Student: The target is the PadR N-terminal domain-containing transcription regulator from a Planctomycetota bacterium: MNLQPLVLALLEGGPLYGYLIAQRARKKAGLKWEEGTLYPLLHKMERGGLVRSEWREAPGERRRKYYALTRSGHAALAGARTDWREQVKAVSRILLGGRHADAR

The starting antibody Fv, numbered sequentially along each chain, is: VH: EVQLQQFGAELVKPGASVKISCKASGYDVTYQTIDWVKQSHGKSLEWIGDIHLYNAITVYNQKFKGKATLTVDKSSSTAYMELRSLTSEDTAIYYCAREGIFGMDHWGQGTSVTVSS VL: DIVMTQSPSSLSVSAGEKVTMSCKSSQSLSDSYGEYDYLAWYQQKPGQPPKLLISGASTRYSGVPDRFTGSGSGTDFTLTISSVQAEDLAVYYCQNNQPSGVTFGAGTKLELK

Here is the predicted structure of the unmutated complex.
Amino acid sequence: MNLQPLVLALLEGGPLYGYLIAQRARKKAGLKWEEGTLYPLLHKMERGGLVRSEWREAPGERRRKYYALTRSGHAALAGARTDWREQVKAVSRILLGGRHADAR
Amino acid sequence: EVQLQQFGAELVKPGASVKISCKASGYDVTYQTIDWVKQSHGKSLEWIGDIHLYNAITVYNQKFKGKATLTVDKSSSTAYMELRSLTSEDTAIYYCAREGIFGMDHWGQGTSVTVSS
Amino acid sequence: DIVMTQSPSSLSVSAGEKVTMSCKSSQSLSDSYGEYDYLAWYQQKPGQPPKLLISGASTRYSGVPDRFTGSGSGTDFTLTISSVQAEDLAVYYCQNNQPSGVTFGAGTKLELK
């Protein structure tokens, strides 16, 4: 499963640090993301210009690395949503006979 | 912290082009995004676009497509903006700024571009 | 594009007075979780670049005095200076900084009597 589109979607809702990204994936979809999977992906996405990151600390709080969606990342998310809709249509034609997928 | 260096002033003729620079320096500039912002005299700020210093991916405000071209020299961490087909409407101060998570938190001093007939 | 409307266009006050200025957006600037607003405030003193004052509608940027307070959410935002000082002479801009695009308000100019 390509996790990049899911990270983009979670960041559409505002800046998050890695723990919160993983927590929201678990809460919304029951997905458990290990640090060894999530953080290398975030670094790859940053090199690719899809997210940006910045260390921030609030008074009395731990310093955390926040990630935010770039404008290129926003465009990539829109493309990913389109691709997913087409994929669901195609798979449903074979798996469901096409009838129920069109009603979704 | 990130510092952005811009140079002073450009006086140019209508129809010409100008290319202005923004050199990023300091800790952790490799994956930074640089915004370009126009401020005409006595007027508000307009976002032109941004560019990623590492991979040169650009995003433009639609209003400035065809007017502005953003490029980068990755080895020197220097962003450039070229303005073409200059008119008096292009007379302004042009800022570069670092796009932080929460806002444009580091700004260059601006380059004044004056287009005179 | 999201239009940012600031009012008033200018203010003239005495030192020590409280000032309040408004910023309204044509669309909500809130995140999908209702926990963050993509609204920033900048101060621009004469002859200087803008400086970031407030992010996320209400969070002061590092080094910003506590007399500056940002508030509001959604489409309606306020910058308050609790006791104006001489160095606060500037134009104050609000900004939509959503990933989809950046727009600025026209500014509120603060003058001291």
């Amino acid at each position: 499963m390509n996790l990049q589109p899911l990270v983009l979607a979670l960041l559409e809702g505002g800046p998050l640090y890695g723990y919160l990204i993983a927590q929201r994936a678990r809460k919304k979809a029951g997905l458990k993301w290990e640090e060894g999977t999530l953080y290398p992906l975030l670094h790859k996405m940053e090199r690719g210009g899809l997210v940006r990151s910045e260390w921030r600390e609030a008074p009395g709080e731990r310093r955390r690395k926040y990630y935010a969606l770039t404008r290129s990342g926003h465009a990539a998310l829109a493309g990913a949503r389109t691709d997913w809709r087409e994929q669901v249509k195609a798979v449903s034609r074979i798996l469901l006979g096409g009838r129920h997928a069109d009603a979704r | 912290e990130v510092q952005l260096q811009q140079f002073g002033a450009e006086l140019v003729k209508p129809g010409a082009s100008v290319k202005i620079s923004c050199k990023a320096s300091g800790y952790d500039v490799t994956y930074q995004t640089i915004d370009w912002v126009k401020q005409s005299h006595g007027k508000s700020l307009e976002w032109i676009g941004d560019i990623h210093l590492y991979n040169a991916i650009t995003v433009y405000n639609q209003k400035f497509k065809g007017k502005a071209t953003l490029t980068v020299d990755k080895s020197s961490s220097t962003a450039y903006m070229e303005l073409r087909s200059l008119t008096s409407e292009d007379t302004a101060i042009y800022y570069c700024a670092r796009e932080g998570i929460f806002g444009m938190d580091h700004w260059g001093q601006g380059t004044s571009v004056t287009v005179s007939s | 594009d999201i239009v940012m409307t600031q009012s008033p266009s200018s203010l003239s006050v005495s030192a020590g007075e409280k000032v309040t200025m408004s910023c309204k957006s044509s669309q909500s600037l809130s995140d999908s979780y209702g926990e963050y607003d993509y609204l920033a405030w900048y101060q621009q003193k004469p002859g200087q670049p803008p400086k970031l004052l407030i992010s996320g509608a209400s969070t002061r940027y590092s080094g910003v005095p506590d007399r500056f307070t940002g508030s509001g959410s959604g489409t309606d935002f306020t910058l308050t200076i609790s006791s104006v000082q001489a160095e606060d002479l500037a134009v104050y801009y609000c900004q939509n900084n959503q990933p989809s695009g950046v727009t600025f308000g026209a500014g509120t100019k603060l003058e001291l009597k």

Tutor: All structures and outcomes here are computed predictions, untested by experiment.

Student: How's binding affected by VH Ile57 to Leu with VH Phe102 to Trp? Ile57, in CDR-H2, grazes target Gly48 and Ser72; Phe102, in CDR-H3, lies against target Arg56.

Tutor: Positively, by prediction, so this becomes the parent. Leu57 settles against Ser72, and Trp102 adds target Pro15 and Tyr66. The larger ring plausibly covers more surface, though either swap could be responsible.

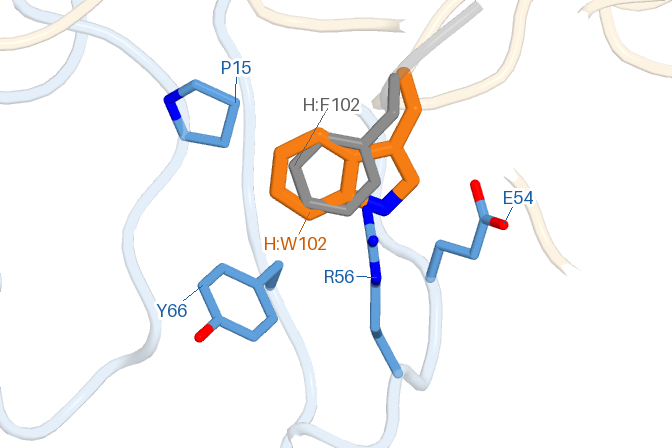
VH Phe102 to Trp (old side chain gray, new orange), with target Pro15, Glu54, Arg56 and Tyr66 in blue. Dashes in these pictures mark polar contacts in a single prediction; the text follows the consensus of the predictions, so the two can differ.

Student: Does binding get worse or better with VH Gly100 to Glu plus VL Ser100 to Pro? The glycine's backbone hydrogen-bonds to target Arg52; the serine brushes target His74.

Tutor: Much worse, most likely. No reliable pose emerges, so contacts can't explain it. Glutamate may crowd CDR-H3, or proline may distort CDR-L3.

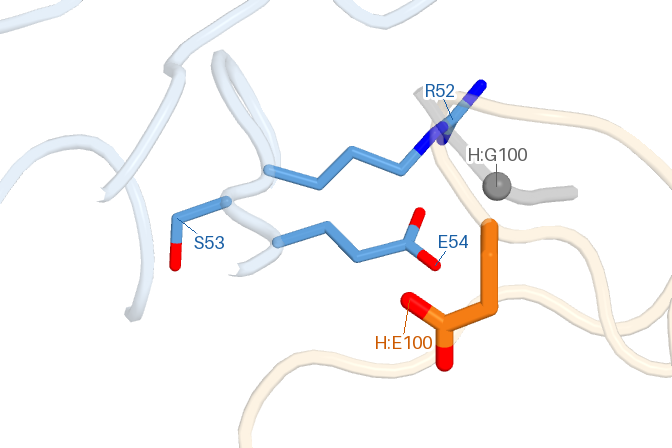
VH Gly100 to Glu, with target Arg52, Ser53 and Glu54.

Student: Give a verdict on VH Arg98 to Gln with VL Glu35 to Ile: tighter, looser or the same? They form salt bridges with target Glu54 and Arg24, respectively.

Tutor: Looser, as modelled. Gln98 has no stable contact, and Ile35 only skims target Pro15. Neutral side chains cannot replace those charge pairs, which probably matters.

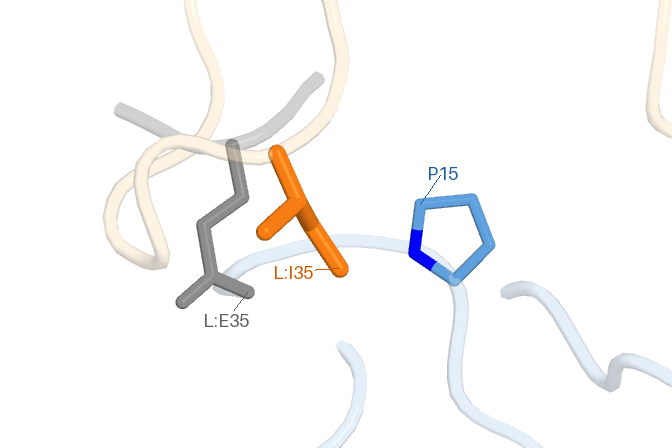
VL Glu35 to Ile near target Pro15, with the old binder overlaid on the new pose.

Student: Is VH Tyr31 to Glu with VL Tyr36 to Ile an upgrade? Tyr31 rests on target Glu46 and Arg47, Tyr36 on target Gly14 and Pro15.

Tutor: No, it's a predicted downgrade. Glu31 puts negative charge beside Glu46, and Ile36 keeps only Pro15. Repulsion and lost aromatic coverage could both contribute.

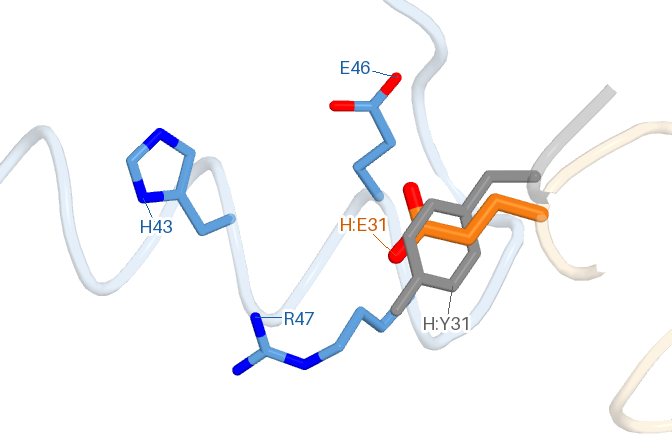
VH Tyr31 to Glu, with target His43, Glu46 and Arg47.

Student: What do VH Asp35 to Asn and VH Asn55 to Gly do to binding? Asp35 forms a salt bridge with target Arg71; Asn55 hydrogen-bonds to the target backbone at Arg47 and Gly48.

Tutor: Little, in the prediction, and the parent stays. Asn35 hardly reaches Arg71, and Gly55 makes no lasting contact. Perhaps VH Asp50 and Glu99 satisfy Arg71 well enough, and Asn55's bonds add little.

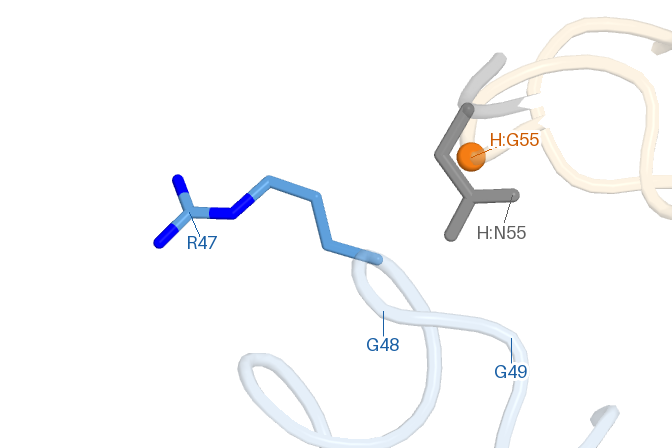
VH Asn55 to Gly, with target Arg47, Gly48 and Gly49.

Student: Is binding worse or better with VH Val59 to Leu and VL Tyr38 to Glu? Val59 leans on target Arg71; Tyr38 hydrogen-bonds to target Glu12's backbone.

Tutor: Worse, most likely. Leu59 still meets Arg71, but Glu38 loses the bond and just grazes target His74. Glutamate is shorter and normally cannot donate to a backbone carbonyl. VH Ile101 also loses its bond to target Glu54, so the cost may be distributed.

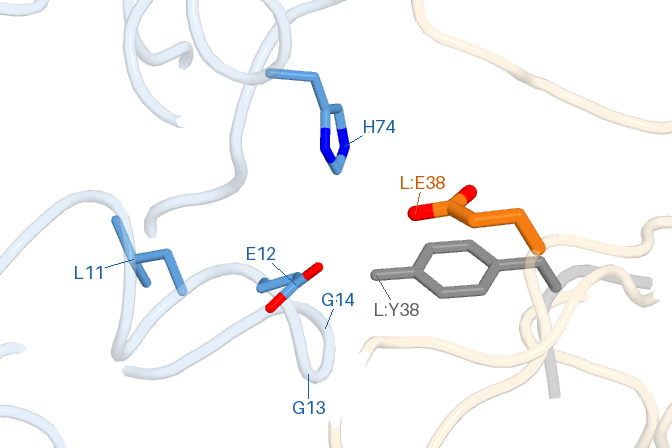
VL Tyr38 to Glu, with target Leu11, Glu12, Gly13, Gly14 and His74.

Student: Tighter, looser or the same for VH His52 to Asn with VH Glu99 to Asp? His52 bonds to target Glu46's backbone and touches Gly49; Glu99 forms salt bridges with target Arg52 and Arg71.

Tutor: About the same, as computed, so neither is kept. Asn52 loses the bond, while Asp99 retains both bridges and hydrogen-bonds to Arg52 through its backbone. Charge seems more important than length at 99.

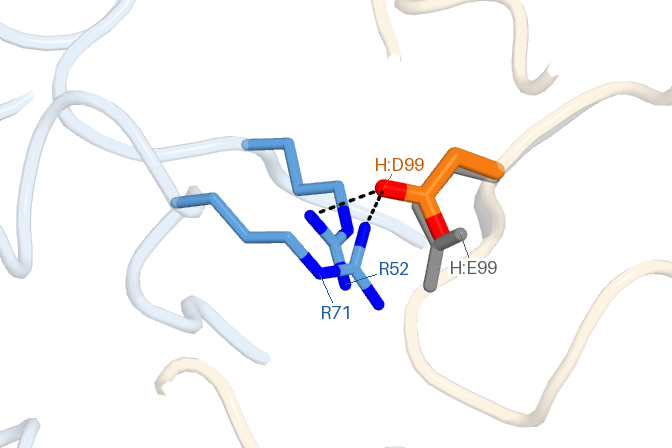
VH Glu99 to Asp, with target Arg52 and Arg71.

Student: Do VH Tyr31 to Thr and VH Leu57 back to Ile improve on the parent? Tyr31 covers target Glu46 and Arg47; Leu57 meets target Ser72.

Tutor: No, they're a modelled downgrade. Both replacements make only glancing contact, and VH His52 and Asn55 lose bonds to the target backbone. Threonine is probably too small to replace the ring, though the reversal may cost something too.

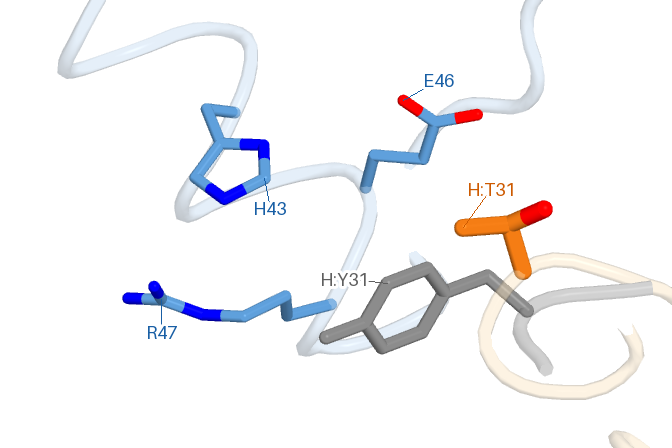
VH Tyr31 to Thr, with target His43, Glu46 and Arg47.

Student: How's binding affected by VH Leu57 to His with VL Tyr36 to Phe? Leu57 sits against target Ser72, Tyr36 against target Gly14 and Pro15.

Tutor: Negatively, by prediction. His57 hydrogen-bonds to Ser72, but Phe36 loses Gly14, as isoleucine did. Tyrosine's hydroxyl may supply useful reach, or histidine may fit less well than leucine.

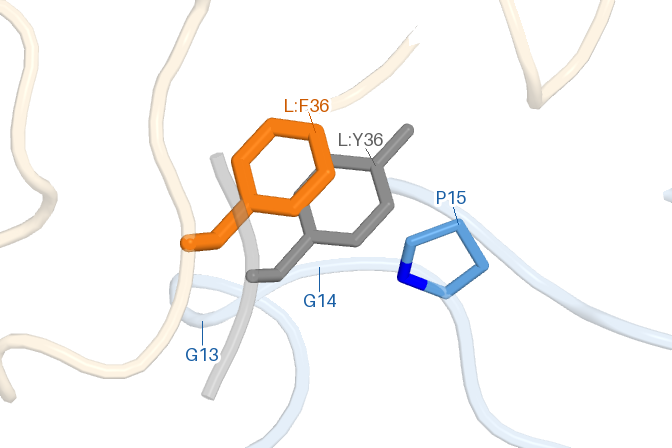
VL Tyr36 to Phe, with target Gly13, Gly14 and Pro15.

Student: Worse or better with VL Thr59 to Ile and VL Pro99 to Gly? Thr59, in CDR-L2, skims target Arg56; Pro99, in CDR-L3, contacts target His74.

Tutor: Better, most likely, and both enter the parent. Neither new residue touches much, but VL Tyr38 now lies against His74, and VL Asn97 hydrogen-bonds to target Arg71. Removing proline may let these neighbors settle closer, although Ile59's share is unknown.

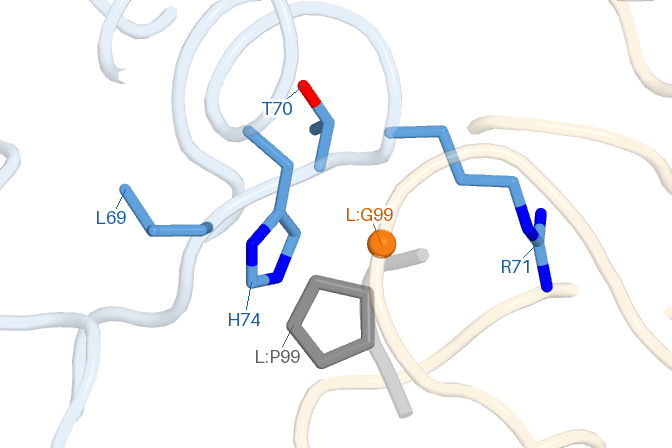
VL Pro99 to Gly, with target Leu69, Thr70, Arg71 and His74.

Student: Your verdict on VH Asp50 to His with VH Asn55 to His? Asp50 forms a salt bridge with target Arg71; Asn55 bonds to the target backbone at Arg47 and Gly48.

Tutor: Far looser, as modelled. His50 hydrogen-bonds to Arg71 but lacks the negative charge. His55 keeps the Arg47 bond, while VH Tyr31, His52 and Tyr54 lose contacts. Since the variant without Asn55 held steady, I suspect the missing acid or crowding by histidine.

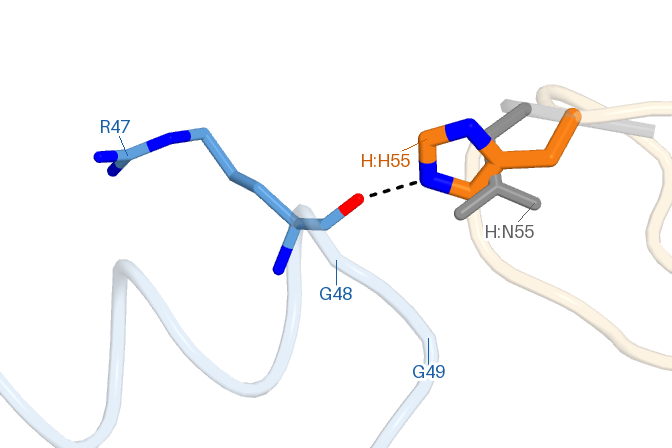
VH Asn55 to His, with target Arg47, Gly48 and Gly49.

Student: Is VL Tyr38 to Thr with VL Gly99 to Tyr an upgrade? Tyr38 bonds to target Glu12's backbone and rests on His74; Gly99 brushes target Arg71 and His74.

Tutor: No, it's a large predicted downgrade. Tyr99 reaches His74 and target Ala75, but Thr38 has no steady contact, and VL Glu35 loses a salt bridge to target Lys28. Apparently a ring at 99 cannot replace the one at 38, and its bulk may itself hurt.

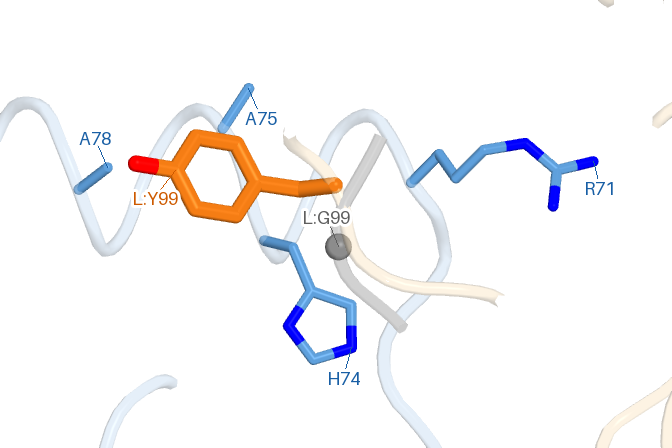
VL Gly99 to Tyr, with target Arg71, His74, Ala75 and Ala78.

Student: How does binding respond to VH His52 to Phe with VL Gln98 to Gly? His52 bonds to target Glu46's backbone and touches Gly49; Gln98 has no consistent contact.

Tutor: Positively, by prediction, making this the parent. Phe52 lies against target Arg47 and Gly49, and Gly98 grazes target Arg71. Hydrogen bonds from VH positions 52 and 55 and VL Asn97 disappear. Aromatic packing may outweigh them, or glycine may relax CDR-L3.

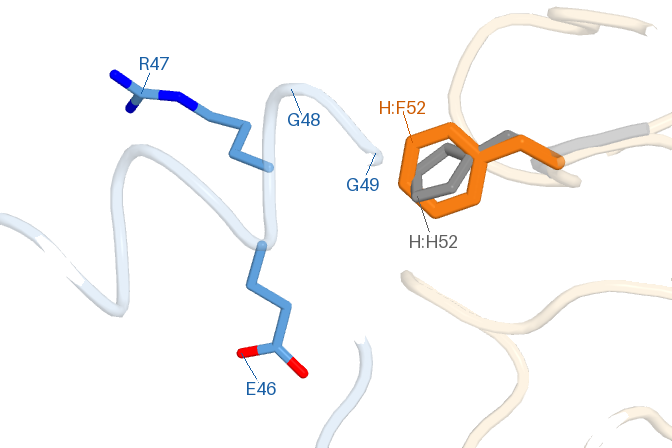
VH His52 to Phe, with target Glu46, Arg47, Gly48 and Gly49.

Student: Worse or better with VL Ser32 to Asn and VL Tyr38 to Leu? Ser32 hydrogen-bonds to target Glu12 and Arg81; Tyr38 holds Glu12's backbone and target His74.

Tutor: Much worse, most likely. Both replacements lose the hydrogen bonds and keep only faint contact. Leucine has no hydroxyl, and asparagine may be too large for serine's niche.

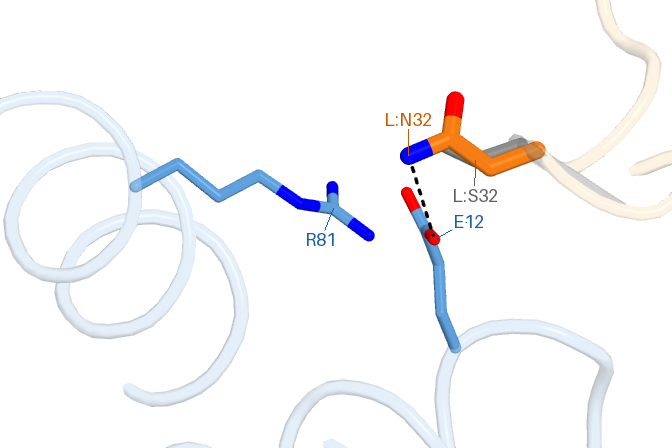
VL Ser32 to Asn, with target Glu12 and Arg81.

Student: Tighter, looser or the same for VH Glu99 to Asp with VL Tyr33 to Asn? Glu99 contacts target Arg52 and forms a salt bridge with Arg71; Tyr33 rests on target Lys28.

Tutor: About the same, as computed, so the parent stands. Asp99 pairs with both arginines, while Asn33 scarcely reaches Lys28. That ring seems dispensable, unless aspartate offsets its loss.

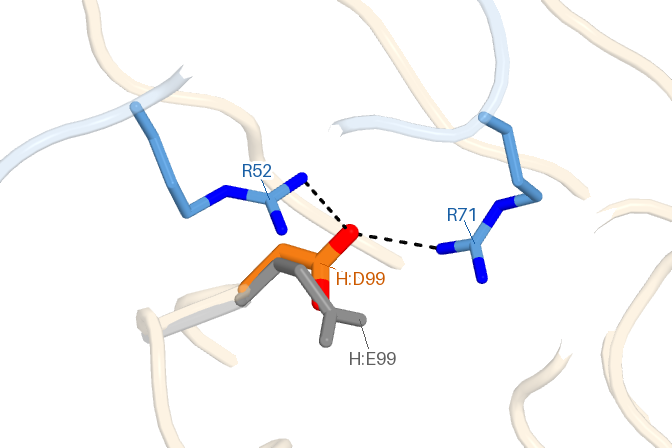
VH Glu99 to Asp, with target Arg52 and Arg71.

Student: Which design is best overall?

Tutor: The current parent, carrying VH Phe52, Leu57 and Trp102 with VL Ile59, Gly98 and Gly99. It is predicted to bind far better than the start, with a confidently modelled interface: VH: EVQLQQFGAELVKPGASVKISCKASGYDVTYQTIDWVKQSHGKSLEWIGDIFLYNALTVYNQKFKGKATLTVDKSSSTAYMELRSLTSEDTAIYYCAREGIWGMDHWGQGTSVTVSS VL: DIVMTQSPSSLSVSAGEKVTMSCKSSQSLSDSYGEYDYLAWYQQKPGQPPKLLISGASIRYSGVPDRFTGSGSGTDFTLTISSVQAEDLAVYYCQNNGGSGVTFGAGTKLELK

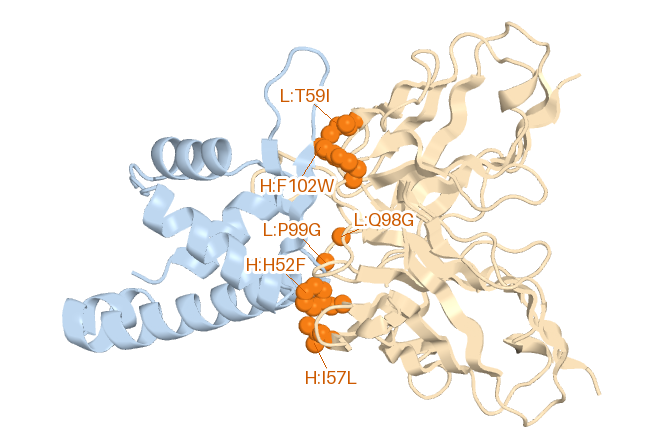
The final complex, target pale blue and binder pale orange, with side chains that differ from the start as orange spheres.

Student: What does this target want from a binder?

Tutor: Since swaps came in pairs, individual roles remain inferences. The predictions favor acids around target Arg71, especially VH Asp50 and either acid at VH 99. They also favor VH Arg98 opposite target Glu54, and VL Glu35 opposite Arg24 and Lys28.

Aromatics suit the other patches: VH Tyr31 and Phe52 around target Arg47, and VH Trp102 and VL Tyr36 around target Pro15. VH Ile101 covers the target's strands, though it is never varied. Target Glu12 suits hydroxyls from VL Ser32 and Tyr38, and every variant replacing that tyrosine fares worse.

The predictions favor keeping VH Leu57 and glycines at VH 100 and VL 98 and 99. They argue against an acid facing target Glu46, neutralizing VH Asp50, or trading the tyrosines at VH 31, VL 36 and VL 38 for smaller side chains.